# Designing a minibinder for pyroglutamyl-peptidase I

The target is pyroglutamyl-peptidase I from the Asgard group.

Target sequence: MSPDSPIALLTGYEPFDEYSINPSAEIAKELDGKQIGRYIVKGVVLPLDYESVPDRIRTLITSAKPELILCMGQASRAAISLERLAKNVVNTKREDNYGNIPSSYIIDTDAPAAYFSNLDLDRLVELLKEEGIPAYVSSDAGTYGCNLVLFHVLQMVHDGLIDSKAGFIHIPCMPEQAVEKDKMSLPTMPFELSLRAVRLVLMHL

Starting binder, 82 residues: GDDDANERPKLSPAQKEEYRAAVRYFRERGRILFNRLMKDGSPEAKAKLAKLAELNDKMLALYKTGNMKKLQALIDQLEALR

Predicted complex (target, then binder):
Amino acid sequence: MSPDSPIALLTGYEPFDEYSINPSAEIAKELDGKQIGRYIVKGVVLPLDYESVPDRIRTLITSAKPELILCMGQASRAAISLERLAKNVVNTKREDNYGNIPSSYIIDTDAPAAYFSNLDLDRLVELLKEEGIPAYVSSDAGTYGCNLVLFHVLQMVHDGLIDSKAGFIHIPCMPEQAVEKDKMSLPTMPFELSLRAVRLVLMHL
Amino acid sequence: GDDDANERPKLSPAQKEEYRAAVRYFRERGRILFNRLMKDGSPEAKAKLAKLAELNDKMLALYKTGNMKKLQALIDQLEALR
């Protein structure tokens, strides 16, 4: 192992919405420990837990000291989407995987309405499209756990607590999830295509 | 008295809420400390950040268990870092 290789923290989420699998978790596990581009990847699967995720990400950042933080989550979209920003909002009445419901619709009353990713998202989308991978820049990471983790990471960057590059990739559901839920119209992407997309992003950051 | 490690009684709704409130207390105080120490950046602050990361790991293993004795011990250690 080269002591000079910077760390890329790559997070995914545990399964939710009664799925038995989550492609973001599978990608994080697959790439954990690998050299991709100039990074050594530290892959981690996060629980879908509103209360613990901020502490978990802060602990990971303190221990790994990553140059790149790339968080991932599953979305019902047919393309890879790179999130432009995280909103200062938790607006859901749905329970997380542990029965928690947000107590407030605002994440941090002392923070602005949004934080922007510092990745060159337009360039990354063009790279993915050149490789035949459907991708776009999204301005809606949702108001659930995916937006929450991105908000906290970007807050630390914008507050000057860390100087990492940071962003979020929404990964489409896999075809086998459509079969599992008997939802044949679910937008999906084959796992290997999503895995290749994440590898390409890591290689070009 | 004898240590009751062999059996953990189920918590009442009131005891569950007391436990969850203590977890929230730990998290909020931990977040405030984290932000202060990150801005400080001194060798002393970095040492405290390492200890805070250890406490956070223990809290993450503990937070759904309902073990108030162990949680209170973590809160005490957190307050000692301030």
């Amino acid at each position: 192992m080269s002591p000079d290789s910077p760390i890329a923290l790559l997070t995914g989420y545990e399964p939710f919405d009664e799925y038995s699998i989550n492609p973001s978790a599978e990608i994080a596990k697959e790439l954990d420990g690998k050299q991709i581009g100039r990074y050594i990847v530290k892959g981690v699967v996060l629980p879908l837990d509103y209360e613990s995720v901020p502490d978990r990400i802060r602990t990971l950042i303190t221990s790994a000291k990553p140059e790149l933080i790339l968080c991932m989550g599953q979305a019902s979209r047919a393309a890879i989407s790179l999130e432009r920003l995280a909103k200062n909002v938790v607006n859901t009445k749905r329970e997380d995987n542990y029965g928690n419901i947000p107590s407030s619709y605002i994440i941090d009353t002392d923070a602005p309405a949004a934080y922007f990713s510092n990745l060159d998202l337009d360039r990354l989308v063009e790279l993915l499209k050149e490789e035949g991978i459907p991708a776009y820049v999204s301005s809606d990471a949702g108001t659930y756990g995916c937006n929450l983790v991105l908000f906290h990471v970007l807050q630390m960057v914008h507050d000057g607590l860390i100087d990492s590059k940071a962003g979020f990739i929404h990964i489409p559901c896999m075809p086998e999830q459509a079969v599992e839920k008997d939802k044949m119209s679910l937008p999906t992407m084959p796992f290997e295509l999503s895995l290749r997309a994440v590898r390409l992003v890591l290689m070009h950051l | 008295g004898d240590d009751d490690a062999n059996e953990r009684p189920k918590l009442s709704p009131a005891q569950k809420e007391e436990y969850r409130a203590a977890v929230r207390y730990f998290r909020e105080r931990g977040r405030i400390l984290f932000n202060r120490l990150m801005k400080d950046g001194s060798p002393e602050a970095k040492a405290k950040l390492a200890k805070l990361a250890e406490l956070n790991d223990k809290m993450l293993a503990l937070y759904k268990t309902g073990n108030m004795k162990k949680l209170q011990a973590l809160i005490d250690q957190l307050e000692a870092l301030r």

Every structure and change in binding described here is a prediction, not a measurement.

## The binder's first and second helices

The first design combines p.Arg20Phe, p.Arg27Pro and p.Leu60Ile, and the predicted outcome is a loss of affinity. Neither it nor the starting binder can be placed reliably on the target, so contacts cannot explain why, though proline may disturb helix 1. The starting binder remains the parent, the best design so far and the basis for the next.

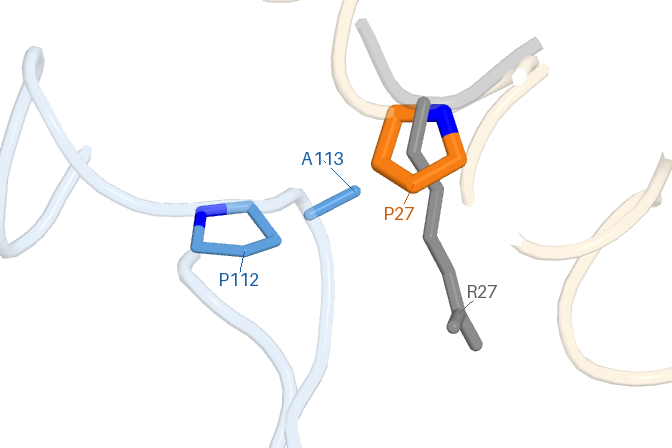
The p.Arg27Pro swap near target Pro112 and Ala113, with the old binder laid onto the new pose, the old side chain gray, the new one orange and target residues blue. These views use one predicted model apiece and draw its polar contacts as dashes; the text counts only contacts that most of the models share.

For p.Phe34Tyr in helix 1 with p.Lys64Asn in a loop, the computed verdict is a loss. The pair adds a hydroxyl and removes a positive charge, but yields no dependable complex to interpret.

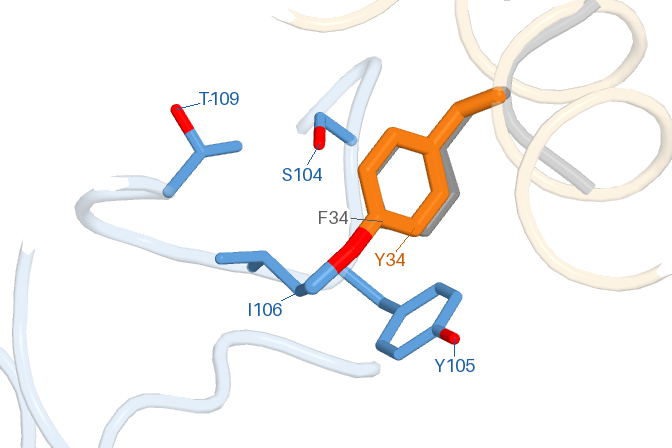
The p.Phe34Tyr swap near target Ser104, Tyr105, Ile106 and Thr109, with the old binder laid onto the new pose.

Under p.Asp57Ala, predicted binding is worse. Alanine usually suits a helix, yet removing this acid from helix 2 does not help, and the binder's placement stays uncertain.

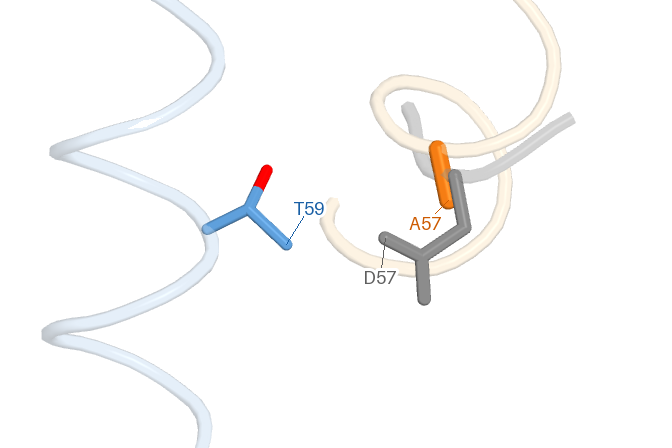
The p.Asp57Ala swap beside target Thr59.

The form carrying p.Phe34Tyr, p.Met38Ala and p.Lys39Leu is expected to grip the target less tightly. All three sit in helix 1, and there are no trustworthy contacts to apportion the blame.

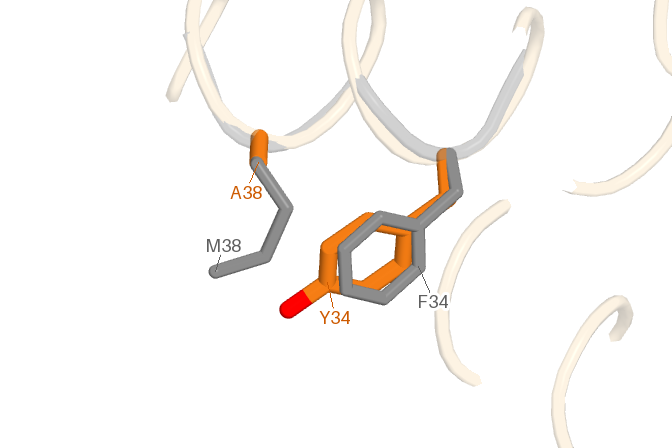
The p.Phe34Tyr and p.Met38Ala swaps, with the old binder laid onto the new pose and no target residue close enough to draw.

For p.Arg20Gln, p.Arg27Ser and p.Arg31Lys, the predicted outcome is a gain of affinity. The binder now takes up a well-defined position. Its Ser27 hydrogen-bonds to target Asp55, while its Lys31 lies against target Arg58, forms a salt bridge with Asp108 and hydrogen-bonds to Gln155. Binder Gln20 makes no lasting contact.

Shedding three bulky arginines may let helix 1 approach more closely, although no single swap can take the credit. This design becomes the parent.

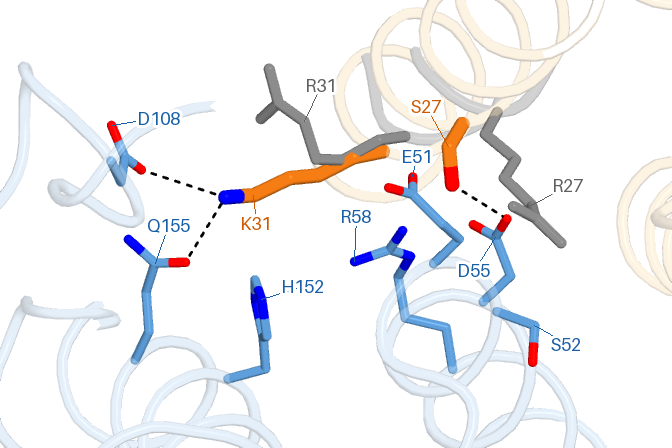
The p.Arg27Ser and p.Arg31Lys swaps among target residues including Asp55, Arg58, Asp108 and Gln155.

## Around the target's Asp55 and Leu161

With p.Tyr63Arg in helix 2, the computed verdict is a large loss. The parent's Tyr63 rests on target Glu51 and Ser52, hydrogen-bonding to the Glu51 backbone and to Asp55. Arginine looks a reasonable match for these acids, but the variant has no reliable placement. This parent may depend on the tyrosine's particular ring and hydrogen bonds.

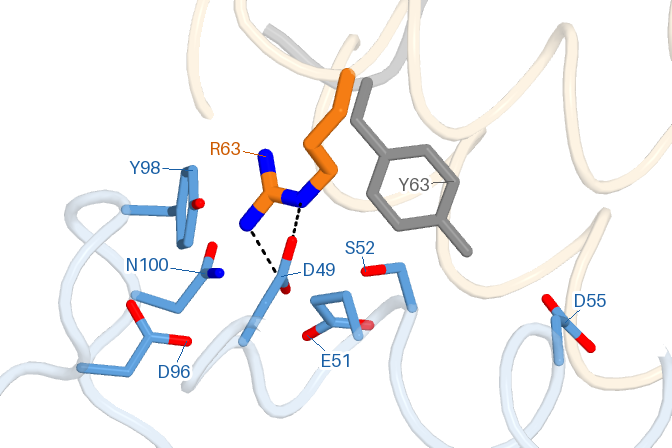
The p.Tyr63Arg swap near target Asp49, Glu51, Ser52 and Asp55.

Under p.Lys39Arg and p.Lys64Arg, modelled binding is far worse. Binder Lys39 leans on target Leu161, while binder Lys64 lies along target Tyr98 and hydrogen-bonds to its backbone and to Asn100. Both swaps preserve charge, yet the complex becomes uncertain, suggesting that shape matters at one site or both.

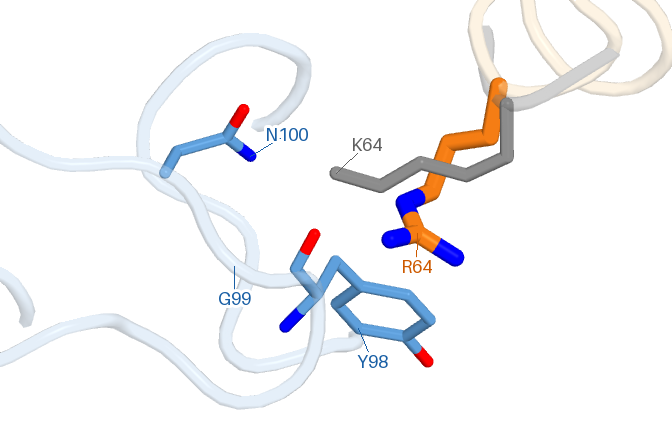
The p.Lys64Arg swap, overlaid on the parent's pose, beside target Tyr98, Gly99 and Asn100.

The p.Asn35Ser and p.Asn56Thr form is predicted to grip more tightly. In helix 1, Ser35 keeps the asparagine's contact with target Leu161. In helix 2, position 56 trades a hydrogen bond to target Thr59 for packing against Asp55. Elsewhere, binder Ala53 meets target Thr62, and binder Lys31 loses its bond to Gln155.

The smaller side chains may let the helices settle more snugly, though their separate effects are unknown. Both swaps carry forward.

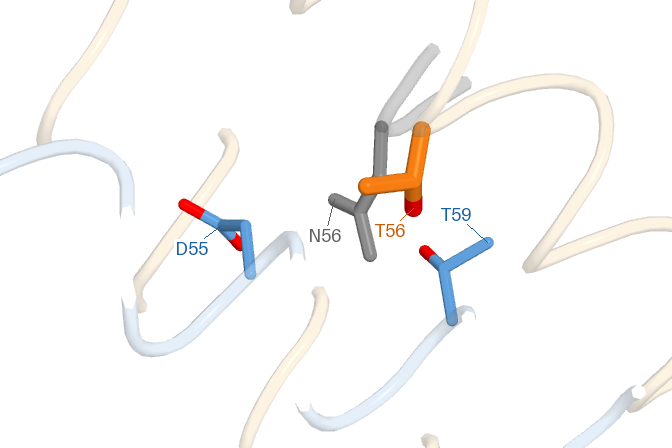
The p.Asn56Thr swap with target Asp55 and Thr59.

## Leu60 and its neighbours in the binder

For p.Phe34Gly with p.Leu60Ala, the prediction is a steep loss of affinity. Binder Phe34 packs against target Arg58 and Met156, and binder Leu60 against Ser52, Asp55 and Arg56. The swaps strip away most of that nonpolar bulk, and glycine can loosen a helix. Either effect could explain why the binder no longer docks convincingly.

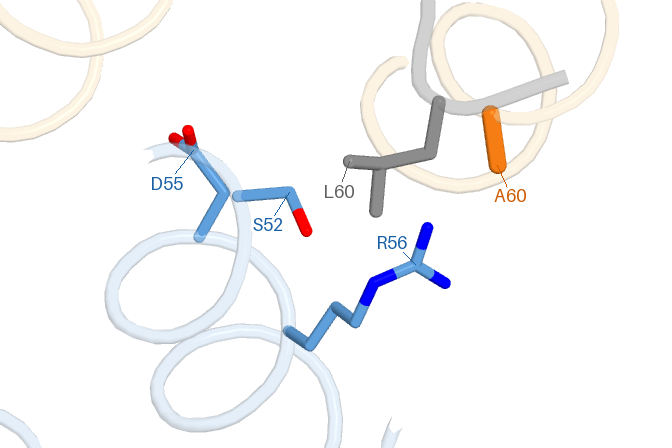
The p.Leu60Ala swap, overlaid on the parent's pose, with target Ser52, Asp55 and Arg56.

The computed verdict on p.Lys31Gln, p.Leu60His and p.Tyr63Arg is a large loss. In this parent, Lys31 touches target Arg58, Leu60 covers the target helix around Asp55, and Tyr63 now hydrogen-bonds to target Asp49 while resting on Asp49, Glu51 and Ser52. With all three changed and no clear pose left, the cause cannot be isolated.

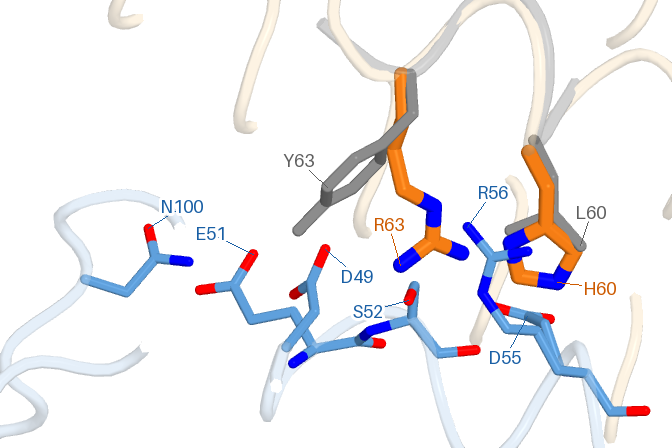
The p.Tyr63Arg and p.Leu60His swaps, overlaid on the parent's pose, near target Asp49, Glu51, Ser52, Asp55 and Arg56.

Under p.Leu60Lys alone, predicted binding is far worse. Lysine might have paired with target Asp55, but no dependable complex emerges. Leucine probably works by covering the nonpolar parts of target Ser52, Asp55 and Arg56, where a partly buried positive charge would be costly. Charged target residues do not always call for a charged partner.

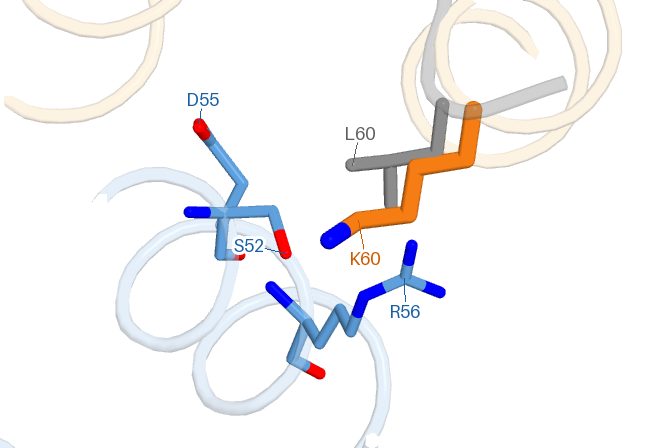
The p.Leu60Lys swap, overlaid on the parent's pose, with target Ser52, Asp55 and Arg56.

The form with p.Leu49Ala, p.Leu60Tyr and p.Tyr63Leu is expected to hold on far less tightly. Binder Leu49 only grazes target Thr62, so the other two helix 2 swaps are likelier reasons for the uncertain placement. Tyrosine may crowd position 60, and a leucine side chain at 63 cannot hydrogen-bond to target Asp49.

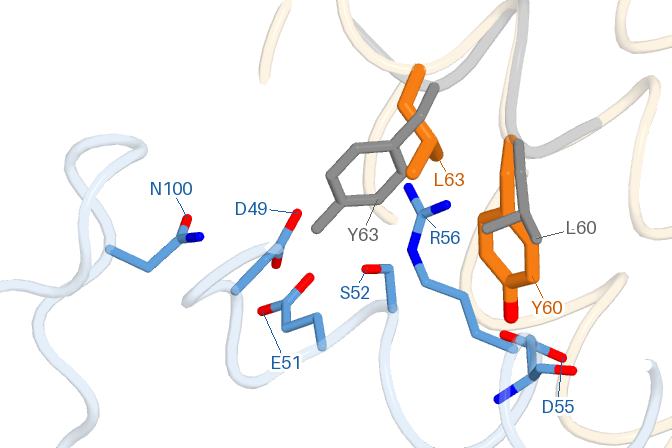
The p.Leu60Tyr and p.Tyr63Leu swaps, overlaid on the parent's pose, near target Asp49, Glu51, Ser52, Asp55 and Arg56.

## The helix ends and the adjoining loop

For p.Met38Leu with p.Lys64Asn, the predicted outcome is a large drop in affinity. The parent's Met38 touches target Leu161, and its Lys64 forms a salt bridge with target Asp49 while lying on Tyr98. The variant has no settled position. Branched leucine may fit less well than flexible methionine, or short, neutral asparagine may fail to replace the lysine.

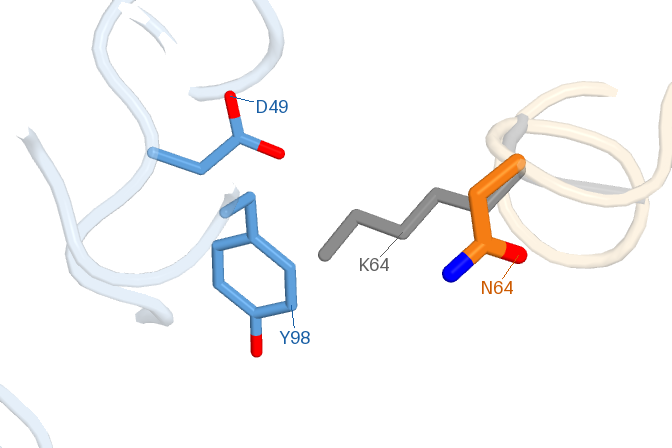
The p.Lys64Asn swap, overlaid on the parent's pose, with target Asp49 and Tyr98.

With p.Tyr63Arg alone on the current parent, the computed verdict is a gain. Where tyrosine offered a hydrogen bond to target Asp49, arginine forms salt bridges with Asp49 and Glu51 and still packs against Ser52. Binder Ala53 also reaches target Thr59. In exchange, binder Arg24 loses its salt bridge to Glu51, and binder Lys64 its packing against Tyr98. This design becomes the parent.

The same swap fared badly before p.Asn35Ser and p.Asn56Thr arrived. That pair may have shifted the binder so that position 63 faces the two acids more favorably. The result also suggests that the three-swap design containing p.Tyr63Arg suffered from p.Lys31Gln, p.Leu60His or the combination.

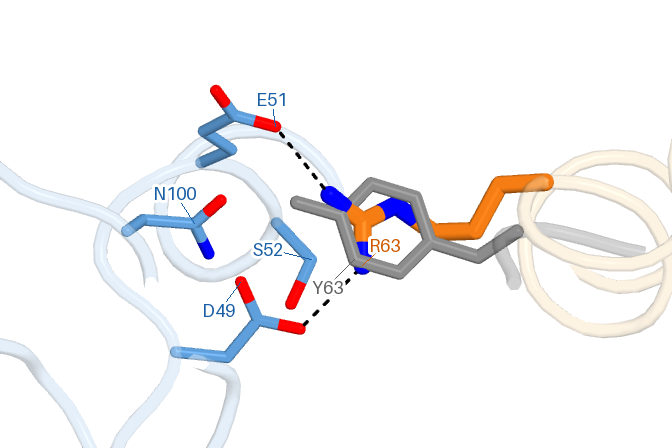
The p.Tyr63Arg swap with target Asp49, Glu51, Ser52 and Asn100.

## Along the target helix carrying Arg58

Under p.Phe34Gln and p.Lys64Asn, modelled binding is far worse. Binder Lys64 now only brushes target Tyr98 and Asn100, so suspicion falls more on position 34. Polar glutamine is probably a poor substitute for a ring lying against target Arg58 and Met156, though the variant's pose is too uncertain to confirm this.

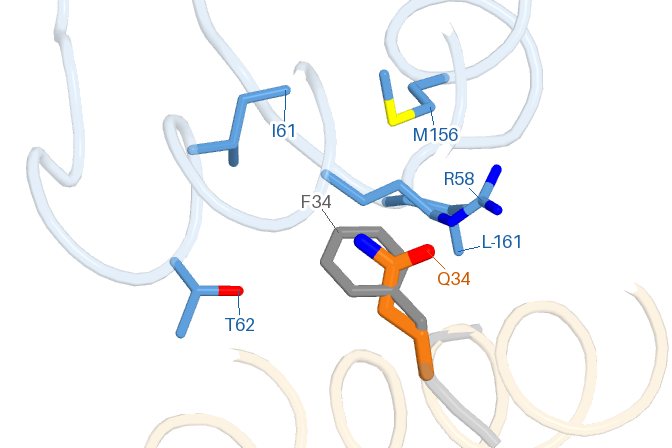
The p.Phe34Gln swap, overlaid on the parent's pose, among target Arg58, Ile61, Thr62, Met156 and Leu161.

The p.Lys10Gly, p.Phe34Tyr and p.Lys64Asn form is predicted to grip far more loosely. The parent's Lys10, in a loop, has no persistent target contact. Tyrosine keeps the ring at 34, but its hydroxyl may be unwelcome near target Met156. No reliable complex remains, and since every design with p.Lys64Asn has fallen behind its parent, that swap may contribute too.

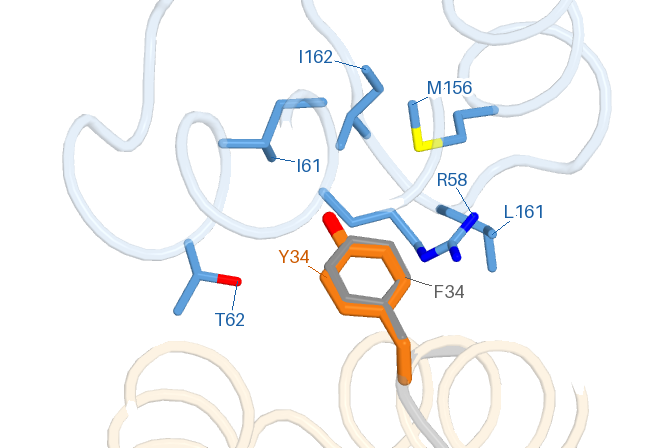
The p.Phe34Tyr swap, overlaid on the parent's pose, among target residues including Arg58, Met156, Leu161 and Ile162.

For p.Thr56Arg, the predicted outcome is a large loss of affinity. Binder Thr56 sits against target Asp55, so arginine could in principle form a salt bridge. Instead the binder loses its defined placement, perhaps because the long side chain lacks room or comes too near the target's own arginines.

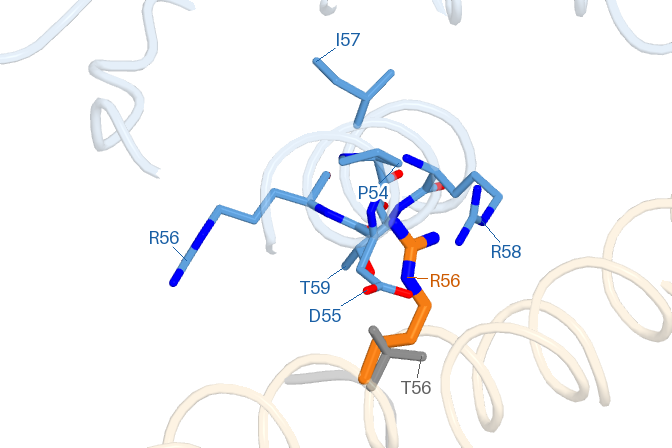
The p.Thr56Arg swap, overlaid on the parent's pose, beside the target stretch from Pro54 to Thr59.

## The whole interface

The best design carries p.Arg20Gln, p.Arg27Ser, p.Arg31Lys, p.Asn35Ser, p.Asn56Thr and p.Tyr63Arg. It is predicted to bind far better than the starting binder, through a confidently modelled interface.

Final binder: GDDDANERPKLSPAQKEEYQAAVRYFSERGKILFSRLMKDGSPEAKAKLAKLAELTDKMLALRKTGNMKKLQALIDQLEALR

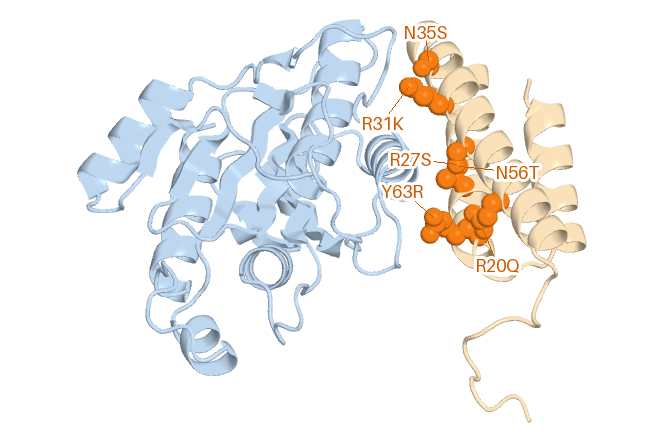
The final complex, with the target pale blue, the binder pale orange and side chains that differ from the start as orange spheres.

The predictions favor two binder helices with nonpolar packing at Phe34, against target Arg58 and Met156, and at Leu60, against target Ser52, Asp55 and Arg56. They favor compact side chains close to that target helix: binder Ser27 and Thr56 at Asp55, and Ala53 at Thr59 and Thr62. Binder Ser35, Met38 and Lys39 gather around target Leu161.

Positive charge is favored in specific places. Binder Lys31 pairs with target Asp108 while lying against Arg58, and binder Arg63 bridges target Asp49 and Glu51, a benefit seen only with Ser35 and Thr56 present.

The predictions most directly discourage lysine at binder position 60 and arginine at 56, however inviting the nearby Asp55 looks. They also argue for keeping Phe34, Leu60, Met38, Lys39 and Lys64 as they are, although the other replacements at those sites were only tried alongside further swaps.